Designing an antibody against a methylene-tetrahydrofolate reductase C-terminal domain-containing protein

A histidine at the start of a helix marks the site on this target, a methylene-tetrahydrofolate reductase C-terminal domain-containing protein. The binder is an antibody Fv.

Target sequence: MAHEHFTCPFSHLILSGRCGCQFGAKDCVAEKEFGSCLNHNASDACQAVYYHLRDNSDFVLKTHHVNNLSVGQQSKIKMGGLLALQELMGVDNGDKIDDIKTLVTKIHINYLDLSRIPFSKLMPRIAKFKFRKKP

Starting design: VH: QVQLVQSGAEVKKPGASVKVSCKAFGYTSTFYYMHWVRQAPGQGLEWVGWINFVFGKTRYAQKFQGRVTMTRDTSISTAYMELSRLRSDDTAVYYCAREYLLLGIDFDSWGQGTMVTVSS VL: DIQMTQSPSSVSASVGDRVTIACQASQYISKYLNWYQQRPGKAPQLLIYAASNLHSGVPSRFSGSGSGTDFTLTINSLQPEDFATYYCQQSYSSSYTFGGGTKLEIK

Folding the sequences together gives this model.
Amino acid sequence: MAHEHFTCPFSHLILSGRCGCQFGAKDCVAEKEFGSCLNHNASDACQAVYYHLRDNSDFVLKTHHVNNLSVGQQSKIKMGGLLALQELMGVDNGDKIDDIKTLVTKIHINYLDLSRIPFSKLMPRIAKFKFRKKP
Amino acid sequence: QVQLVQSGAEVKKPGASVKVSCKAFGYTSTFYYMHWVRQAPGQGLEWVGWINFVFGKTRYAQKFQGRVTMTRDTSISTAYMELSRLRSDDTAVYYCAREYLLLGIDFDSWGQGTMVTVSS
Amino acid sequence: DIQMTQSPSSVSASVGDRVTIACQASQYISKYLNWYQQRPGKAPQLLIYAASNLHSGVPSRFSGSGSGTDFTLTINSLQPEDFATYYCQQSYSSSYTFGGGTKLEIK
Repeated sequence: MAHEHFTCPFSHLILSGRCGCQFGAKDCVAEKEFGSCLNHNASDACQAVYYHLRDNSDFVLKTHHVNNLSVGQQSKIKMGGLLALQELMGVDNGDKIDDIKTLVTKIHINYLDLSRIPFSKLMPRIAKFKFRKKP
Repeated sequence: QVQLVQSGAEVKKPGASVKVSCKAFGYTSTFYYMHWVRQAPGQGLEWVGWINFVFGKTRYAQKFQGRVTMTRDTSISTAYMELSRLRSDDTAVYYCAREYLLLGIDFDSWGQGTMVTVSS
Repeated sequence: DIQMTQSPSSVSASVGDRVTIACQASQYISKYLNWYQQRPGKAPQLLIYAASNLHSGVPSRFSGSGSGTDFTLTINSLQPEDFATYYCQQSYSSSYTFGGGTKLEIK
């Protein structure tokens, strides 16, 4: 069964198992694995959320005019951002995101215009995020 | 509620092009697909393609690849479908229909349809 | 493209009858199948999404079932307003397709 793969802006979080997603998949190109999305609508909706997180994070993380983000900066924007959005939606699940698609859906339903997201409430979580917590 | 209003009927000769517009009113979300679906007289529904309104990405049915172009103007909430090299079997009513991203409700709003007649 | 086959292509029935319309996909589409009703001269209207969920305002005499490749639309106790053409449509692929339609006529 061949299925179309679409861009997941949170690819490294899917591949690492850090986040779950009902449309999440692993794809291989030249023996390299990466996280992908099996639904074109979800892919576009997730990319929209990511770009809004990226744009609004530029001033706080001092990434304005930076073409290539460090691994740490990417992790803050992506994982820190998703965790902050989950908390904004009233879900306390620690450092886990069970289903990115469900979270992104809630965001789009509650903020029909993403510019209405109160990003000032997200910034502490994004700015503080560190990649791992060792057991 | 979103209301979709399409441009008026067109009569064209074989070989010409037609461009149909679809304007959305009551628009509250920036993230949706505008689909185009046609129906020849007495026939069933045929999907032509979609355009993602925010990013401008498109997908066309294989049958129309190379002859159809879908565009949008986000500043006036309007989608366009242009079909070139018209043939008599392109005579149909062309509908626009909206699909909200991530809501699981496909085609919940339809335009009134635009009749395109292709005749010698 | 995923081919969607509806059967029957037409059916004659009386008010009060129960009617079942089938839709078959040429490959696995999970539950990503919608049903539409189209009255003559009108745009189609959504009846059922995700195989079995009634759209807002649709009477409970309509029901949908199925998953994978085989789907059905059932109309219990037909009413005069139900005489129309019905279409299935898949949204599993990014290239959407409709079934050929089923015309429901009053006998």

All structures and outcomes here are computed predictions, not measurements. Each variant is compared with the parent, the best design so far. Numbering runs sequentially along each chain, and binder residues are marked heavy-chain or light-chain.

1. Problem: Light-chain Tyr32 rests against target Phe23. What follows from changing tyrosine 32 to asparagine? Solution: The calculation is indifferent, and the parent stays. Asparagine only grazes target Asn39, suggesting that the aromatic contact contributes little.

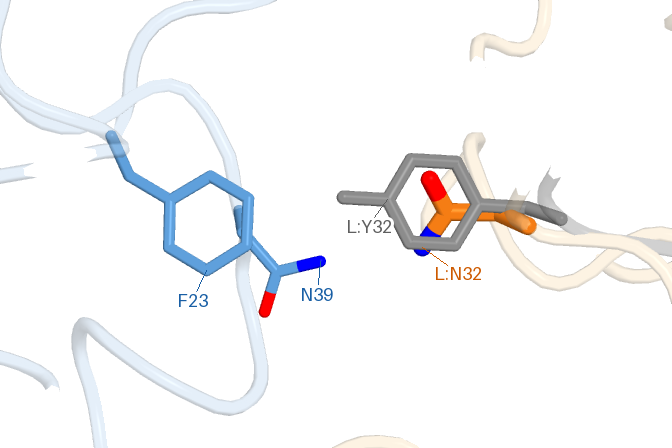
Light-chain tyrosine 32 (gray) to asparagine (orange), with target Phe23 and Asn39 (blue). Each close-up shows one of several predicted models, with close polar atoms joined by dashes; the text counts only contacts that most of the models share.

2. Problem: Heavy-chain Tyr33 hydrogen-bonds to target His40 and Asp44 and lies against Asn41. How does tyrosine 33 to aspartate fare? Solution: It is strongly disfavored by the calculation, and no reliable pose emerges. Aspartate probably sacrifices ring packing while bringing negative charge near target Asp44.

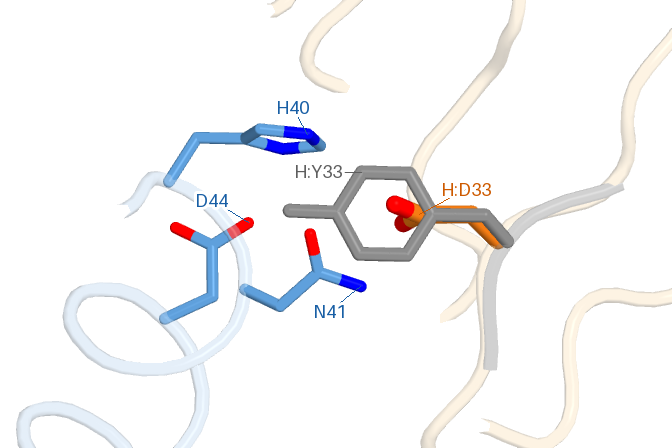
Heavy-chain tyrosine 33 to aspartate, overlaid on the parent's pose, with target His40, Asn41 and Asp44.

3. Problem: Light-chain Tyr92 and Ser94 hydrogen-bond to target His3 and Glu4, respectively, while light-chain Ser93 skims the surface. What if light-chain tyrosine 92 to phenylalanine, serine 93 to threonine and serine 94 to lysine accompany heavy-chain tyrosine 33 to phenylalanine? Solution: The calculation strongly disfavors this variant and cannot place it reliably. Losing hydrogen-bonding hydroxyls may be responsible, but no substitution is isolated.

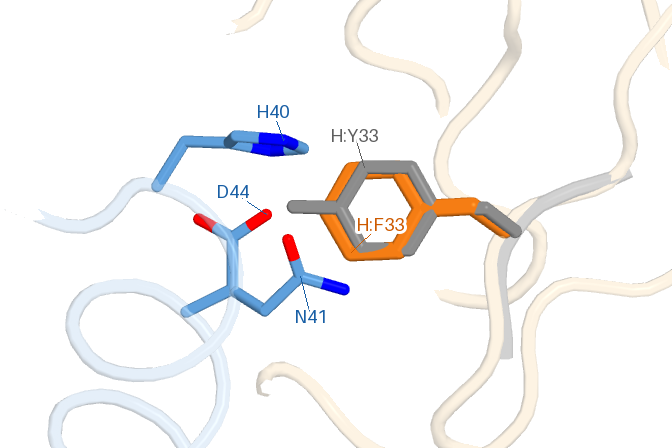
Heavy-chain tyrosine 33 to phenylalanine, overlaid on the parent's pose, with target His40, Asn41 and Asp44.

4. Problem: Heavy-chain Ser29 brushes target Leu112, heavy-chain Phe31 covers target Ala48, His108 and Leu114, and heavy-chain Arg59 pairs with target Glu4. What comes of serine 29 to tryptophan, phenylalanine 31 to threonine and arginine 59 to tyrosine, plus noncontacting light-chain tyrosine 28 to methionine? Solution: The combination is disfavored, with an uncertain pose. Lost aromatic packing or the lost salt bridge could contribute.

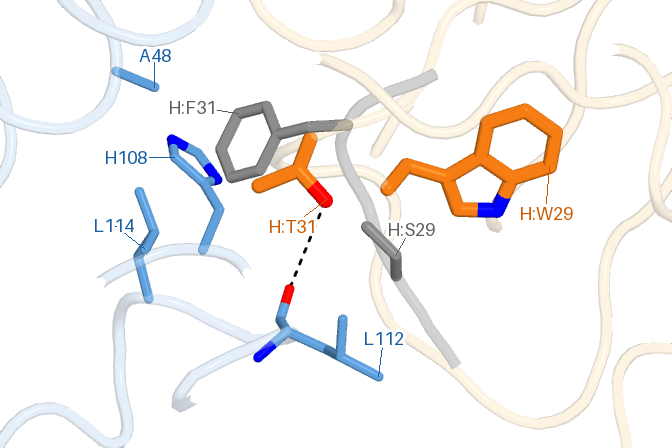
Heavy-chain phenylalanine 31 to threonine and serine 29 to tryptophan, with target Ala48, His108, Leu112 and Leu114.

5. Problem: Heavy-chain Thr30, in CDR-H1, has no lasting target contact. Does threonine 30 to isoleucine matter? Solution: Strongly favored by the calculation, this variant becomes the parent. Isoleucine makes no lasting contact either, and heavy-chain Tyr33 loses its bond to the target His40 side chain. The contacts do not explain the gain.

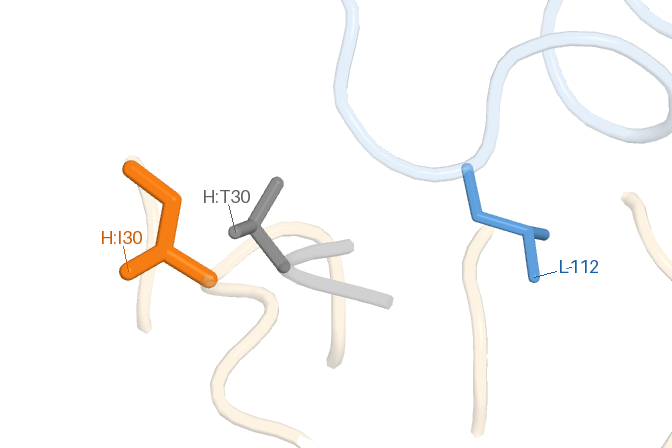
Heavy-chain threonine 30 to isoleucine, with target Leu112.

6. Problem: Heavy-chain Tyr33, Phe55, Glu99 and Leu101 line the target helix from His40 to Tyr51. What about tyrosine 33 to aspartate, phenylalanine 55 to tyrosine, glutamate 99 to tyrosine and leucine 101 to isoleucine? Solution: The set is strongly disfavored and yields no dependable pose. The aspartate, damaging alone earlier, may suffice to explain this.

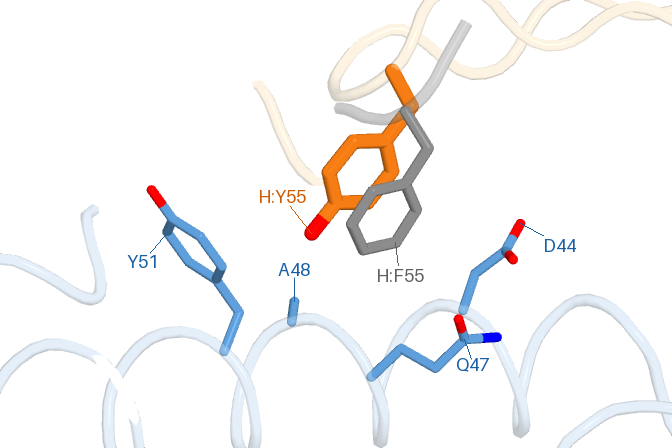
Heavy-chain phenylalanine 55 to tyrosine, with target Asp44, Gln47, Ala48 and Tyr51.

7. Problem: Heavy-chain Phe31 touches target Ala48, His108 and Leu112 through Leu114, while light-chain Tyr32 meets target Phe23. How do phenylalanine 31 to tyrosine and tyrosine 32 to phenylalanine fare together? Solution: The calculation favors the pair, and both carry forward. The rings keep their partners, and light-chain Ser94 gains a backbone hydrogen bond to target Glu4. Either substitution could be responsible.

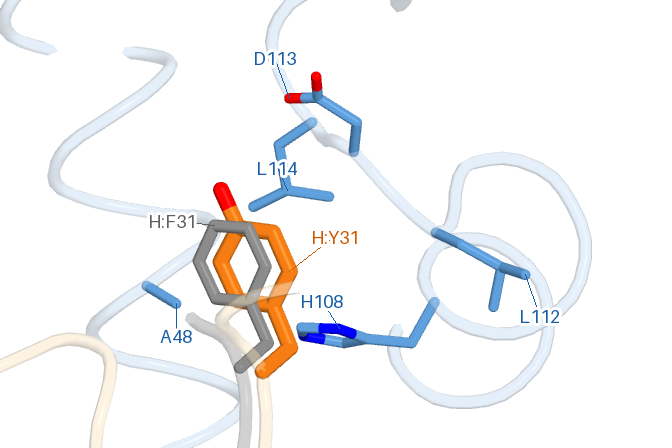
Heavy-chain phenylalanine 31 to tyrosine, with target Ala48, His108 and Leu112 through Leu114.

8. Problem: Heavy-chain Tyr33 still contacts target His40, Asn41 and Asp44. What does tyrosine 33 to proline do? Solution: It is strongly disfavored, leaving the pose unresolved. Proline lacks the aromatic ring and hydroxyl and may also distort the backbone.

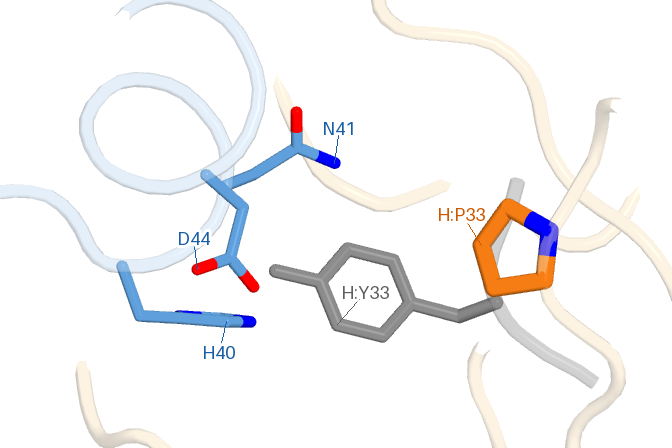
Heavy-chain tyrosine 33 to proline, overlaid on the parent's pose, with target His40, Asn41 and Asp44.

9. Problem: Against those same residues, how does heavy-chain tyrosine 33 to tryptophan compare? Solution: The calculation strongly disfavors it. Tryptophan keeps the packing and the bond to target Asp44 but loses the bond to the His40 backbone. Heavy-chain Trp50, Phe55 and Leu102 also lose contacts. The position seems to need tyrosine's particular size and hydroxyl placement.

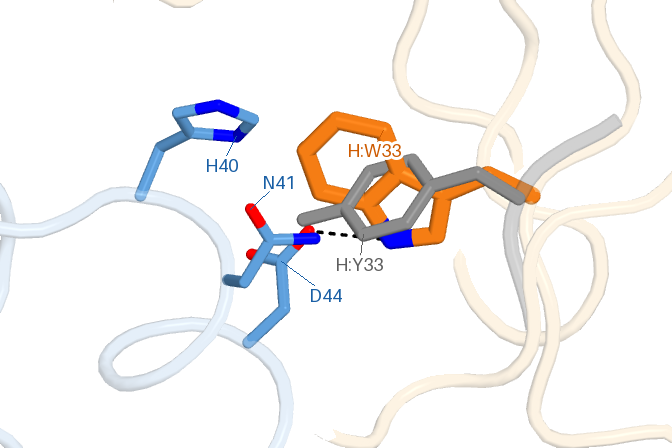
Heavy-chain tyrosine 33 to tryptophan, with target His40, Asn41 and Asp44.

10. Problem: Heavy-chain Leu101, in CDR-H3, sits against target Asp44 and Ala45. What happens with leucine 101 to asparagine? Solution: It is disfavored by the calculation. Asparagine holds no lasting contact, and neighboring backbone bonds to target Asn41 disappear. Leucine's nonpolar bulk probably keeps the loop seated.

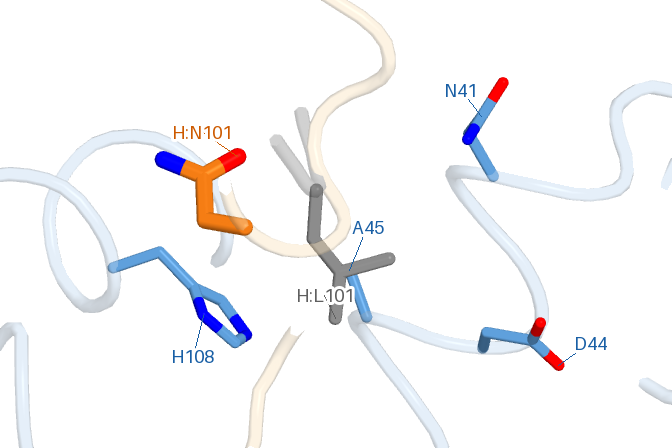
Heavy-chain leucine 101 to asparagine, with target Asn41, Asp44, Ala45 and His108.

11. Problem: Light-chain Ser93 grazes target Glu4 and His40. Does serine 93 to asparagine matter? Solution: It is neither favored nor disfavored, so the parent stays. Contact remains marginal, which probably explains the tolerance, although light-chain Ser94 loses its backbone bond to target Glu4.

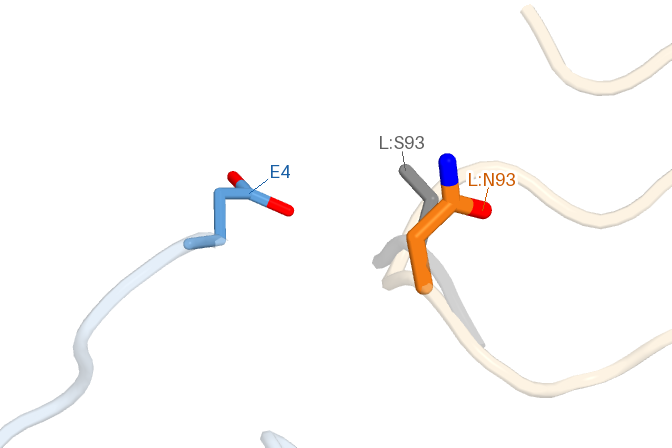
Light-chain serine 93 to asparagine, with target Glu4.

12. Problem: Heavy-chain Leu102 nestles among target Ala42, Ala45, Lys101, Val104 and Thr105, its backbone bonded to Asn41. What follows from leucine 102 to glycine? Solution: The variant is favored and becomes the parent. Glycine keeps that bond and adds backbone hydrogen bonds to target Lys101 and Thr105, while heavy-chain Leu103 reaches target His108. Removing the side chain apparently lets the backbone approach the helix.

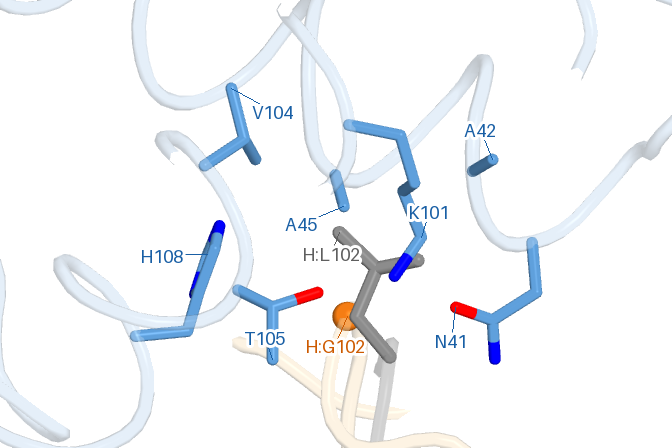
Heavy-chain leucine 102 to glycine, with target residues including Asn41, Lys101 and Thr105.

13. Problem: Heavy-chain Phe55 touches target Gln47, Ala48 and Tyr51, heavy-chain Gly104 and Phe107 lack stable contacts, and light-chain Tyr92 bonds to target His3. What about phenylalanine 55 to serine, glycine 104 to aspartate, phenylalanine 107 to methionine and tyrosine 92 to aspartate? Solution: The calculation favors the set, and all carry forward. Heavy-chain Ser55 loses contact, while light-chain Asp92 keeps the hydrogen bond. Heavy-chain Tyr27 and Ile30 gain bonds to target Arg116 and Leu112, respectively. A salt bridge from heavy-chain Asp104 to target Lys101 plausibly helps, though its effect is not isolated.

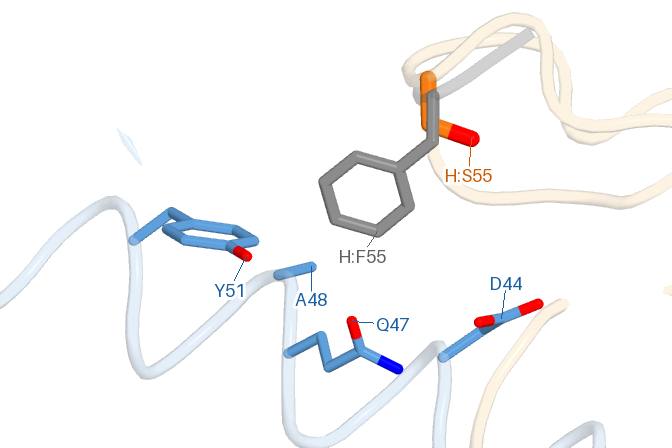
Heavy-chain phenylalanine 55 to serine, with target Asp44, Gln47, Ala48 and Tyr51.

14. Problem: Heavy-chain Tyr31 now hydrogen-bonds to target His52 and the Leu114 backbone, and heavy-chain Asp104 pairs with target Lys101. How do tyrosine 31 to phenylalanine and aspartate 104 to glycine fare? Solution: The double reversal is disfavored. Most ring packing survives, but those polar contacts vanish, as does the bond from heavy-chain Ile30 to target Leu112. Any of these losses could matter.

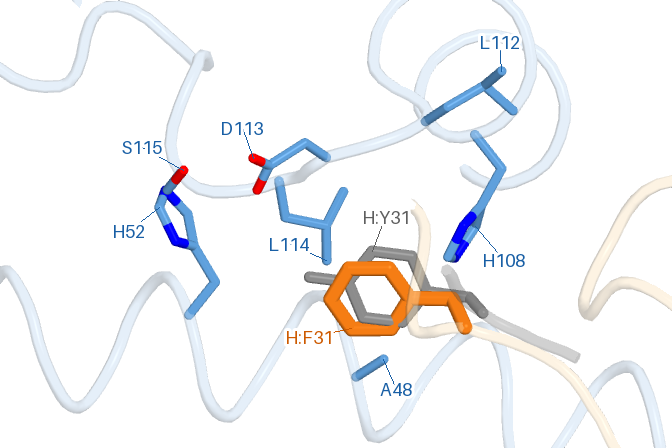
Heavy-chain tyrosine 31 to phenylalanine, with target residues including His52, His108 and Leu114.

15. Problem: Heavy-chain Met107 lacks stable target contact, and the light-chain Ser91 backbone bonds to target His40. What comes of methionine 107 to leucine with serine 91 to aspartate? Solution: The calculation has no clear preference, and the parent stays. Aspartate only brushes target His40, but heavy-chain Trp50 gains packing there, perhaps compensating.

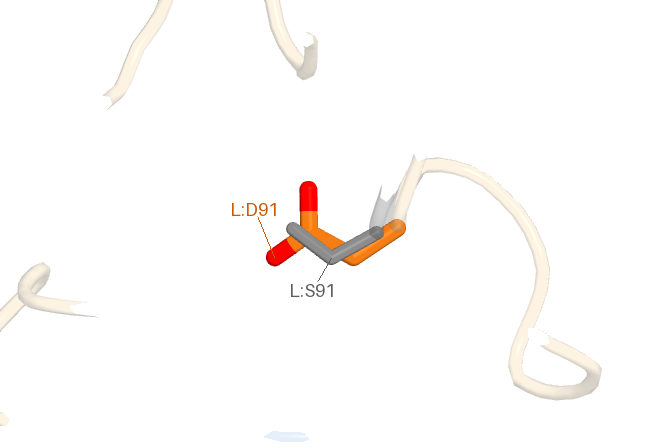
Light-chain serine 91 to aspartate, with no target residue near enough to draw.

16. Problem: Heavy-chain Tyr27 and Ser29 touch target Leu112, the tyrosine also bonding to target Arg116. Heavy-chain Asn52 skims target Asp44, and heavy-chain Glu99 bonds to target Asn41. What about tyrosine 27 to leucine, serine 29 to threonine, asparagine 52 to aspartate and glutamate 99 to aspartate? Solution: This variant is disfavored by the calculation. Threonine bonds to the target Leu112 backbone, but heavy-chain Leu27 disengages, heavy-chain Asp99 scarcely reaches its partner, and heavy-chain Asp52 sits near target Asp44. Shorter reach and charge repulsion are likely costs.

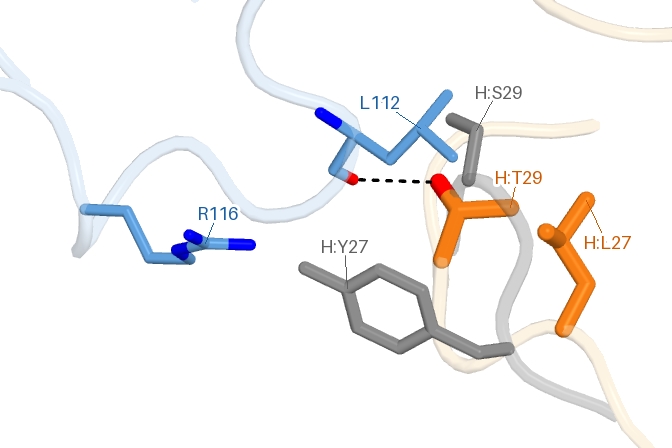
Heavy-chain tyrosine 27 to leucine and serine 29 to threonine, with target Leu112 and Arg116.

The best design is variant 13, strongly favored over the start and with a confidently predicted interface. It carries heavy-chain Ile30, Tyr31, Ser55, Gly102, Asp104 and Met107, and light-chain Phe32 and Asp92.

Final design: VH: QVQLVQSGAEVKKPGASVKVSCKAFGYTSIYYYMHWVRQAPGQGLEWVGWINFVSGKTRYAQKFQGRVTMTRDTSISTAYMELSRLRSDDTAVYYCAREYLGLDIDMDSWGQGTMVTVSS VL: DIQMTQSPSSVSASVGDRVTIACQASQYISKFLNWYQQRPGKAPQLLIYAASNLHSGVPSRFSGSGSGTDFTLTINSLQPEDFATYYCQQSDSSSYTFGGGTKLEIK

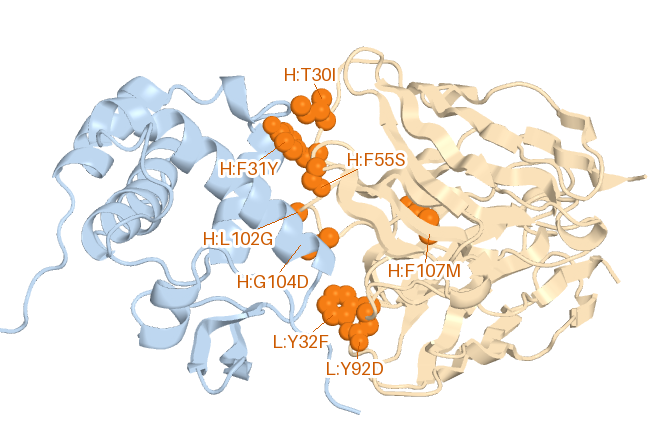
The final complex, with the target pale blue, the binder pale orange and substituted side chains as orange spheres.

The predictions favor a hydrogen-bond network around target His40, Asn41 and Asp44, centered on heavy-chain Tyr33 and supported by heavy-chain Glu99 and light-chain Tyr96. In the heavy-chain CDR-H3, they favor nonpolar Leu101 beside tiny Gly102. In CDR-H1, they favor Ile30, for unclear reasons.

Evidence from combined substitutions is less certain. It points to heavy-chain Tyr31 against target His108 and Leu114, an acid at heavy-chain position 104 facing target Lys101, and heavy-chain Arg59 and light-chain Ser94 as partners for target Glu4. The predictions argue against replacing heavy-chain Tyr33, even with another aromatic, against polar asparagine at heavy-chain position 101 and, more tentatively, against negative charge beside target Asp44.